# Editing an antibody Fv against adenylyl-sulfate kinase

The starting design is an antibody Fv that sits across a largely helical face of adenylyl-sulfate kinase from a Cytophagales bacterium.

Target: MILWIAGQSKSGKTTLAKEFIKRIPDAVHLDGDRMRDTINKDLGLSQSDREENCWRIARLASELESQGKDVIVSVIAPYRELRWDIKRTIDCNFIILQGGMEHPDYPFEYDECACHSSSRNCAN

Starting design: VH: QVQLQQSGAELMKPGASVKISCKATGYTSHNFLIEWVKQRPGHGLEWIGEINMKSKKINYNEKFKGKATFTADTSSNTAYMQLSSLTSEDSAVYYCARTNIFSPPFIMYWGQGTSVTVSS VL: DIKMTQSPSSMYASLGERVTITCKASQDLRYRFSWFQQKPGKSPKTLIYRISNLQDGVPSRFSGSGSGQDYSLTISSLEYEDMGIYYCLQNLSFPFTFGSGTKLEIK

Folding the sequences together gives this model.
Amino acid sequence: MILWIAGQSKSGKTTLAKEFIKRIPDAVHLDGDRMRDTINKDLGLSQSDREENCWRIARLASELESQGKDVIVSVIAPYRELRWDIKRTIDCNFIILQGGMEHPDYPFEYDECACHSSSRNCAN
Amino acid sequence: QVQLQQSGAELMKPGASVKISCKATGYTSHNFLIEWVKQRPGHGLEWIGEINMKSKKINYNEKFKGKATFTADTSSNTAYMQLSSLTSEDSAVYYCARTNIFSPPFIMYWGQGTSVTVSS
Amino acid sequence: DIKMTQSPSSMYASLGERVTITCKASQDLRYRFSWFQQKPGKSPKTLIYRISNLQDGVPSRFSGSGSGQDYSLTISSLEYEDMGIYYCLQNLSFPFTFGSGTKLEIK
């Protein structure tokens, strides 16, 4: 199982990831800031680099899942179509947190119904 | 080198069913999507749908629901498309195609095509 | 469904000529747009993805441009091996839809 917690900086992604890890103590946590400090240190903040950062993490999550691990991802992932492609490709579940600090150069693109992760009746 | 090898041409009678295979070679990851595309003379290219080779999740073009059925064998990296209740309108070349899912995703590899001919 | 209106449906051009093929979508595609080439008797081949990025191995005489609903494929100097049918594709939403194709023939 791969769970991807997305949202703006300071939206509570890492906090929520830690709550899931309490319930799934053997889960691997892939944190966006940690990845940028380590295996993704070469990437900047352009749209191209943000997409590459997400795809590197998606590939790693997929490999860990193939080895029997549950994976919790906490990465901004601001682009709607990027999340759609990742979900279709690695069959992960997204939780999209609202709030936090919007960055003017890469504002978070919420899904057409931001409450899909918690409610079936958005925009009915 | 990634290749998509499709099964051979089929000559079919109306009302029959046919199953087309698409084997991915040269890559061992199971985490990819196979797209199916129909090409009829004078009708261009039509997207039939896609299957995730690992999860087996399927997205059909609504136009082809009930006509096409996708399956996959993850261990052999082989996708299948079955076409049911064949008519002359099903006579076409059918392609499988694979996305490049590792930056950025797009259709990158195409099979050689499988010709299906339905006698009238 | 997103409609893809491709033009022209066919054209003749001379070697060395600049060729432009267009595709109009019924809505903004947000970079979810590609061009394909199909040479006679062959499978389609990806030329351009995300509007303007050349696939590896595609000659630099090919270029893509556009935004919103309007997209173009340009061949700066036509060569004999460029004959074939060109298709555009949107992959923004299901069902994915192709343009009707442009047959390019050399005079």

All structures and binding outcomes here are predicted, not measured. Numbering runs sequentially along each chain; binder residues are marked heavy or light, and unmarked residues are the target's.

Heavy Leu33, Glu50 and Asn52 gather around the target's Arg88, while heavy Pro105 rests on Trp55 and Asp85. Light-chain arginines pair with Glu51, Glu81, Asp85 and Glu109, and light Phe94 and Phe96 cover Trp84.

## Heavy Glu35Asn

Heavy Glu35, in CDR-H1, only grazes Arg88. With asparagine there, binding is predicted to be enhanced, and this mutant becomes the running best. Heavy Asn35 makes no lasting target contact, so the contacts do not explain the gain; shedding a poorly paired charge may help.

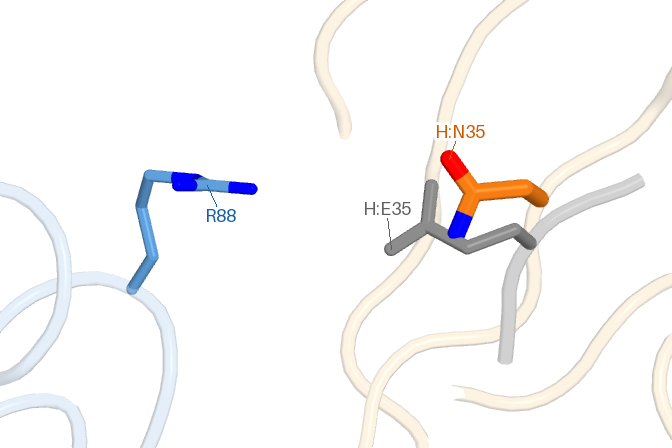
Heavy Glu35Asn near Arg88, with the old side chain gray, the new one orange and the target blue. Only one of the repeated predictions is pictured each time, with dashes for its possible hydrogen bonds; some don't hold up in repeat predictions, and the text doesn't count them.

## Heavy Ile101Leu and light Asn91Asp/Leu92Phe

Heavy Ile101 has no steady partner in the running best. In CDR-L3, light Asn91 brushes Trp84 and light Leu92 lies against Glu81. The mutant is expected to bind about equally well and is not kept. Light Phe92 now meets Arg120, adding a backbone hydrogen bond, so it may simply trade one partner for another.

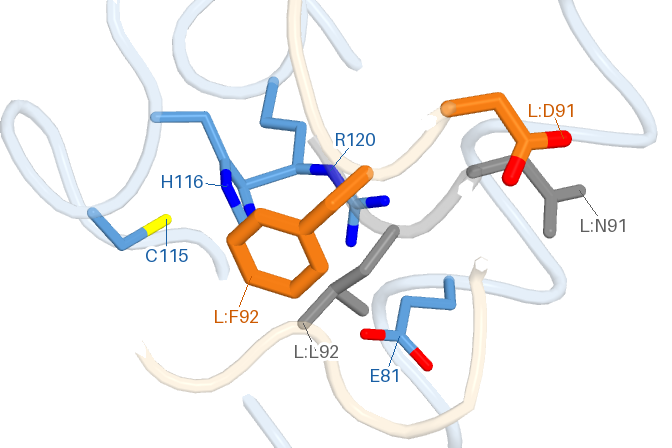
Light Asn91Asp/Leu92Phe with Glu81, Cys115, His116 and Arg120.

## Heavy Asn52Ser/Lys54Glu and light Arg32Glu

In CDR-H2, heavy Asn52 hydrogen-bonds to the backbone of Arg88 and Thr89, and heavy Lys54 skims Ser62 and Glu65. Light Arg32 touches Glu81 and forms a salt bridge with Asp85. Relative to the running best, these edits greatly weaken the predicted association. No reliable pose emerges, plausibly because the new glutamates face acidic target residues.

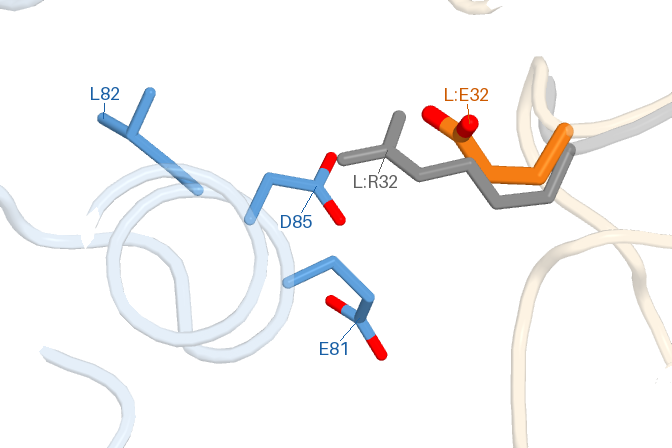
Light Arg32Glu laid onto the earlier pose, with Glu81, Leu82 and Asp85.

## Heavy Ser103Leu/Pro105Phe and light Phe94Leu

In CDR-H3, heavy Ser103 grazes Trp55 and Arg59, and heavy Pro105 sits against Trp55 and Asp85. Light Phe94 covers Trp84 and Arg88. Predicted affinity after these edits stands far below that of the running best, with no settled placement. Crowding in CDR-H3 or lost aromatic packing could be responsible.

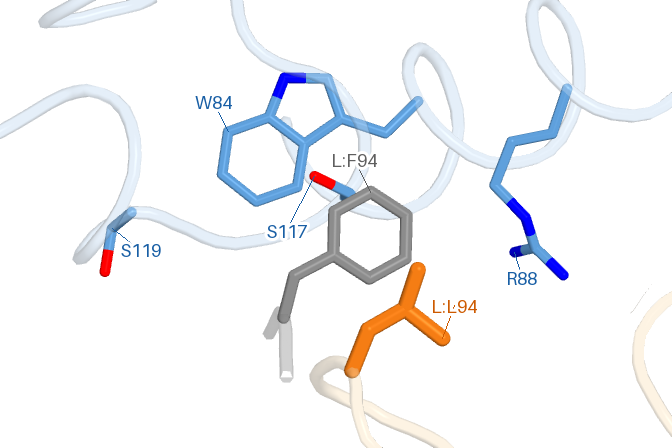
Light Phe94Leu with Trp84, Arg88, Ser117 and Ser119.

## Heavy Lys57Val/Pro104Met and light Ser93Glu

Heavy Lys57 pairs with Asp91, heavy Pro104 leans on Trp55, and light Ser93 just reaches Trp84. With these edits applied, modelled binding is sharply reduced. The replacements make only glancing contacts, and losing the salt bridge or the proline's fit may account for the drop.

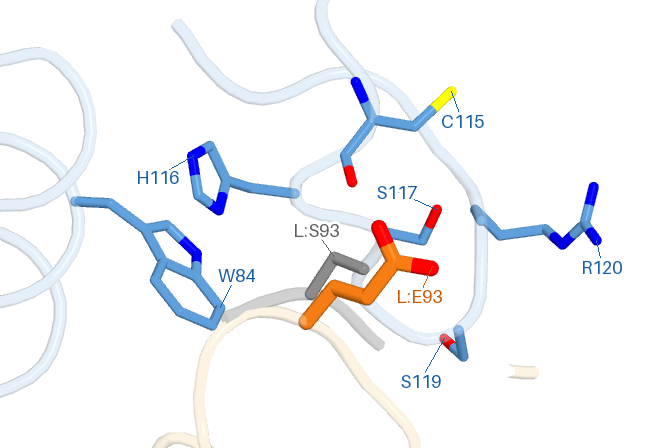
Light Ser93Glu with Trp84 and nearby residues including His116 and Arg120.

## Heavy Leu33Thr and light Arg30Leu/Phe96Asp

Heavy Leu33 presses against Arg88, light Arg30 bridges Glu81 and Glu109, and light Phe96 rests on Trp84. The mutant is predicted to bind worse, and in a different pose. Heavy Thr33 loses contact, light Leu30 meets Gly12, Thr15 and Leu16, and light Asp96 pairs with Arg23. These contacts apparently cannot replace the original ones.

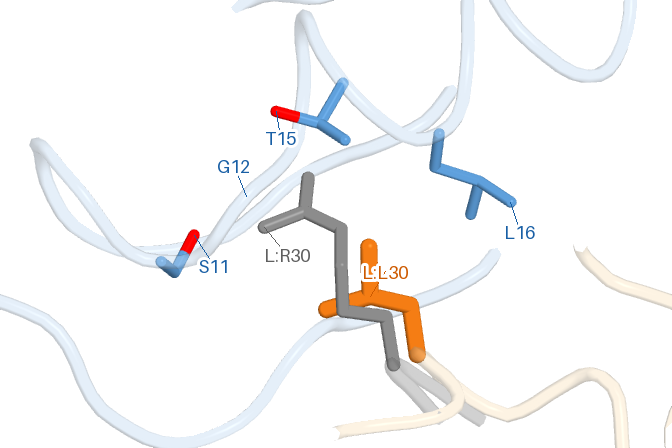
Light Arg30Leu with Ser11, Gly12, Thr15 and Leu16, the old binder laid onto the new pose.

## Heavy Glu50Gln/Pro104Glu and light Leu92Asp

Heavy Glu50 forms a salt bridge with Arg88, heavy Pro104 touches Trp55, and light Leu92 touches Glu81. Relative to the running best, the computed association weakens greatly, and no dependable pose remains. Likely causes include neutralizing Arg88's partner and bringing carboxylates toward an acidic surface.

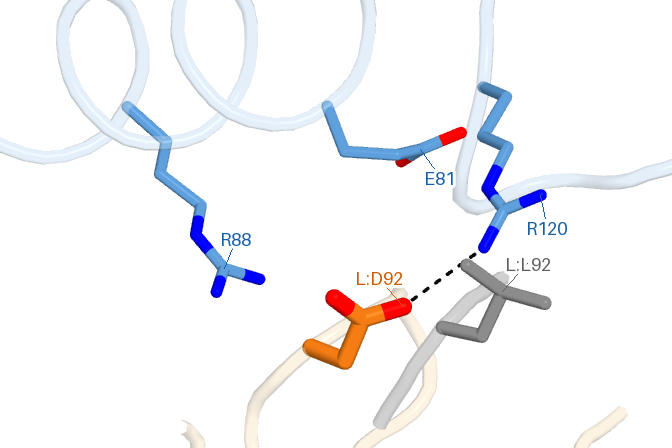
Light Leu92Asp with Glu81, Arg88 and Arg120.

## Heavy Asn52Arg/Pro105Ile and light Pro95Leu

Heavy Asn52 holds the backbone of Arg88 and Thr89, heavy Pro105 fits against Trp55 and Asp85, and light Pro95 grazes Ser118. Expected affinity after these edits stands far below that of the running best, and the placement is uncertain. Arginine may be too long for asparagine's role, and replacing prolines may reshape the loops.

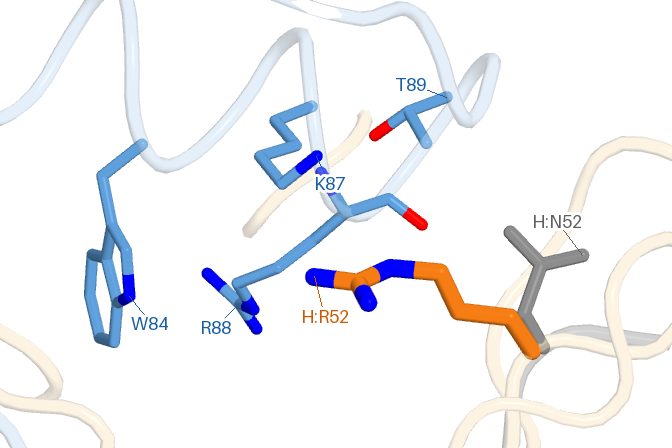
Heavy Asn52Arg laid onto the earlier pose, with Trp84, Lys87, Arg88 and Thr89.

## Heavy Leu33Ile/Ser103Thr and light Arg32Asp

Heavy Leu33 contacts Arg88, heavy Ser103 skims Trp55 and Arg59, and light Arg32 engages Glu81 and Asp85. With these edits applied, predicted binding falls steeply, leaving no convincing pose. Charge reversal at light 32 is again a suspect, though the milder heavy-chain edits may contribute.

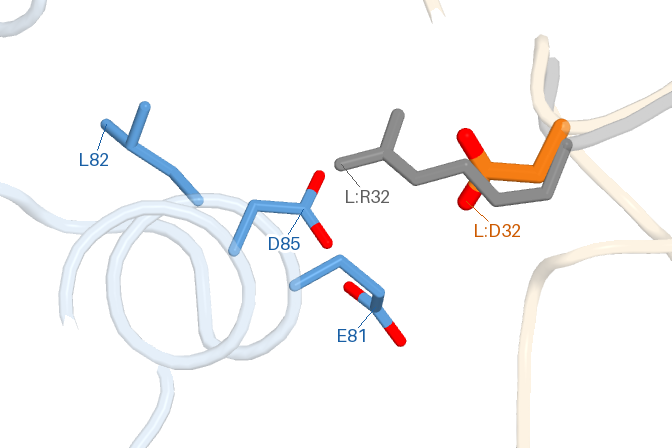
Light Arg32Asp laid onto the earlier pose, with Glu81, Leu82 and Asp85.

## Heavy Ile101Leu/Pro104Gly and light Leu92Phe

Heavy Ile101 lacks a steady partner, heavy Pro104 lies on Trp55, and light Leu92 on Glu81. The mutant is predicted to bind better and becomes the running best.

Heavy Leu101 settles against Arg59 with a backbone hydrogen bond, heavy Gly104 only brushes Trp55, and light Phe92 stays on Glu81. Elsewhere, light Tyr31 reaches Gln47, light Arg32 pairs with Glu51, and light Arg30 escapes the like charge of Arg80. Glycine may let CDR-H3 adjust. However, the earlier mutant sharing the other two edits also carried light Asn91Asp, so glycine's effect is not isolated.

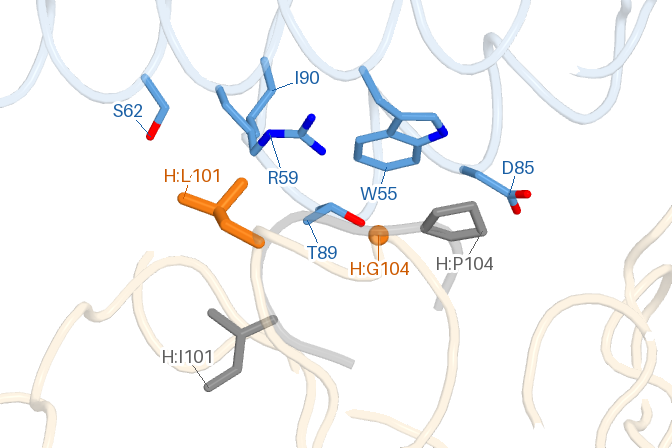
Heavy Ile101Leu/Pro104Gly with target residues including Trp55, Arg59 and Thr89.

## Heavy Phe32Tyr/Asn59Gly and light Gln55Asn

Heavy Asn59 grazes Arg88, while heavy Phe32 and light Gln55 have no steady partners. Relative to the running best, these edits strengthen the predicted association, and all are carried forward. Only heavy Tyr32 now reaches the target, faintly at Thr89, so the contacts leave the gain unexplained.

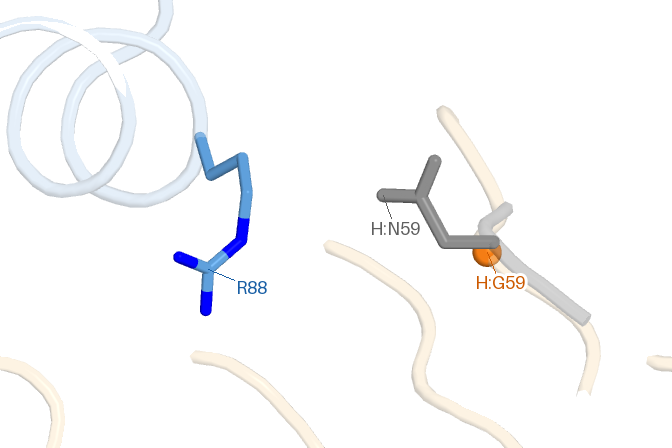
Heavy Asn59Gly with Arg88.

## Heavy Lys54Arg/Ser55Asn/Pro105Leu

Heavy Lys54 pairs with Glu65, heavy Ser55 abuts Asp91, and heavy Pro105 rests on Trp55 and Asp85. Computed affinity after these edits stands far below that of the running best. Heavy Arg54 trades the salt bridge for a hydrogen bond to Ser62, heavy Asn55 scarcely reaches Asp91, and heavy Leu105 disengages. Any of these losses could matter.

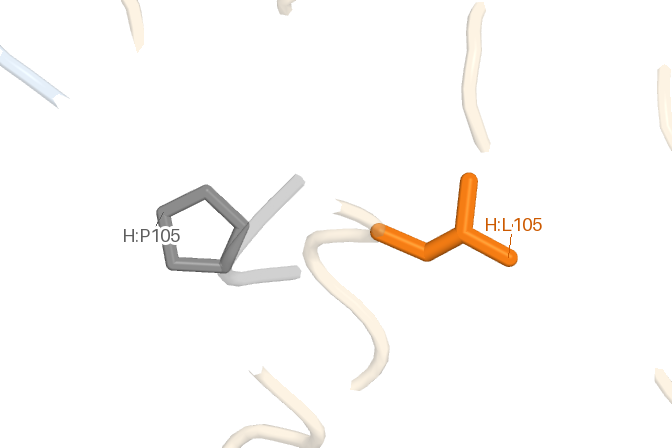
Heavy Pro105Leu, the old binder laid onto the new pose, with no target residue close enough to draw.

## Heavy Pro105Lys

This edit alone replaces the proline lying against Trp55 and Asp85. With it applied, binding is expected to be greatly reduced. Heavy Lys105 finds no steady partner, heavy Lys54 loses Glu65, and heavy Leu101 loses Arg59, which heavy Phe102 touches instead. Proline's compact, rigid ring probably both fits the surface and shapes the loop, consistent with the phenylalanine, isoleucine and leucine mutants.

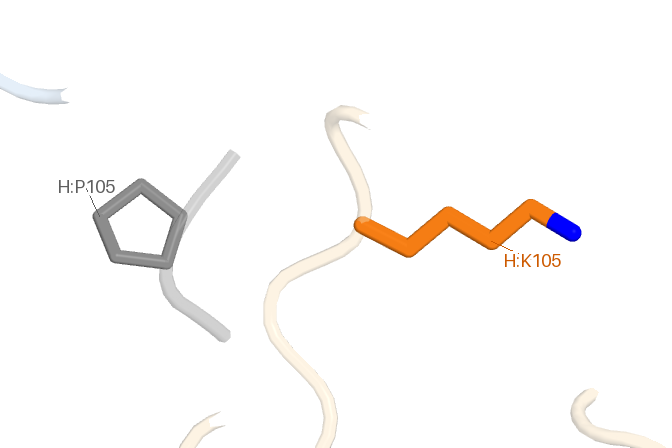
Heavy Pro105Lys, the old binder laid onto the new pose, with no target residue near enough to show.

## Heavy Leu33His and light Arg30Asn/Phe92Lys

Heavy Leu33 lies against Arg88, light Arg30 pairs with Glu81 and Glu109, and light Phe92 covers Glu81. The mutant is predicted to bind far worse. Yet heavy His33 hydrogen-bonds to Arg88's backbone, light Asn30 to Gln47 and Glu81, and light Lys92 pairs with Glu81. These polar contacts may not repay the loss of the arginine's salt bridges and the hydrophobic side chains.

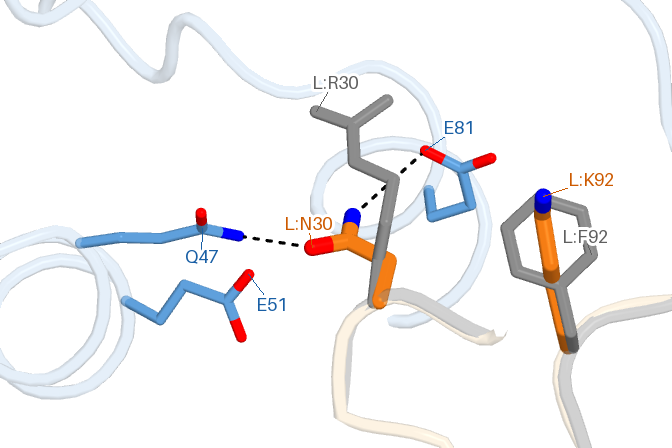
Light Arg30Asn/Phe92Lys with Gln47, Glu51 and Glu81, the old binder laid onto the new pose.

## What the target wants

The best design carries heavy Phe32Tyr/Glu35Asn/Asn59Gly/Ile101Leu/Pro104Gly and light Gln55Asn/Leu92Phe. It is predicted to bind far better than the start, through a confidently modelled interface.

Final design: VH: QVQLQQSGAELMKPGASVKISCKATGYTSHNYLINWVKQRPGHGLEWIGEINMKSKKIGYNEKFKGKATFTADTSSNTAYMQLSSLTSEDSAVYYCARTNLFSGPFIMYWGQGTSVTVSS VL: DIKMTQSPSSMYASLGERVTITCKASQDLRYRFSWFQQKPGKSPKTLIYRISNLNDGVPSRFSGSGSGQDYSLTISSLEYEDMGIYYCLQNFSFPFTFGSGTKLEIK

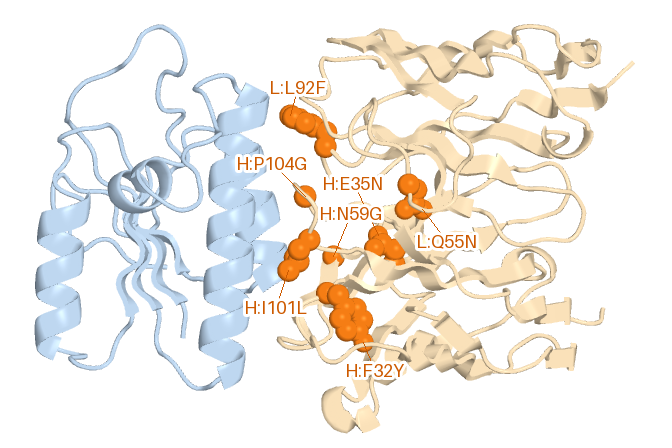
The final complex, target pale blue and binder pale orange, with side chains that differ from the start as orange spheres.

The predictions favor arginines at light 30, 32 and 50, facing the acidic Glu51, Glu81, Asp85 and Glu109, and aromatic rings at light 94 and 96 over Trp84. Around Arg88 they favor leucine at heavy 33, a carboxylate at heavy 50 and a short amide at heavy 52, with lysines at heavy 54 and 57 reaching Glu65 and Asp91. CDR-H3 fares best with heavy Leu101 on Arg59, heavy Gly104 and heavy Pro105.

They disfavor replacing that proline, adding acids opposite the acidic patch, and exchanging hydrophobic contacts for polar ones. Of these cautions, only the first rests on an isolated edit.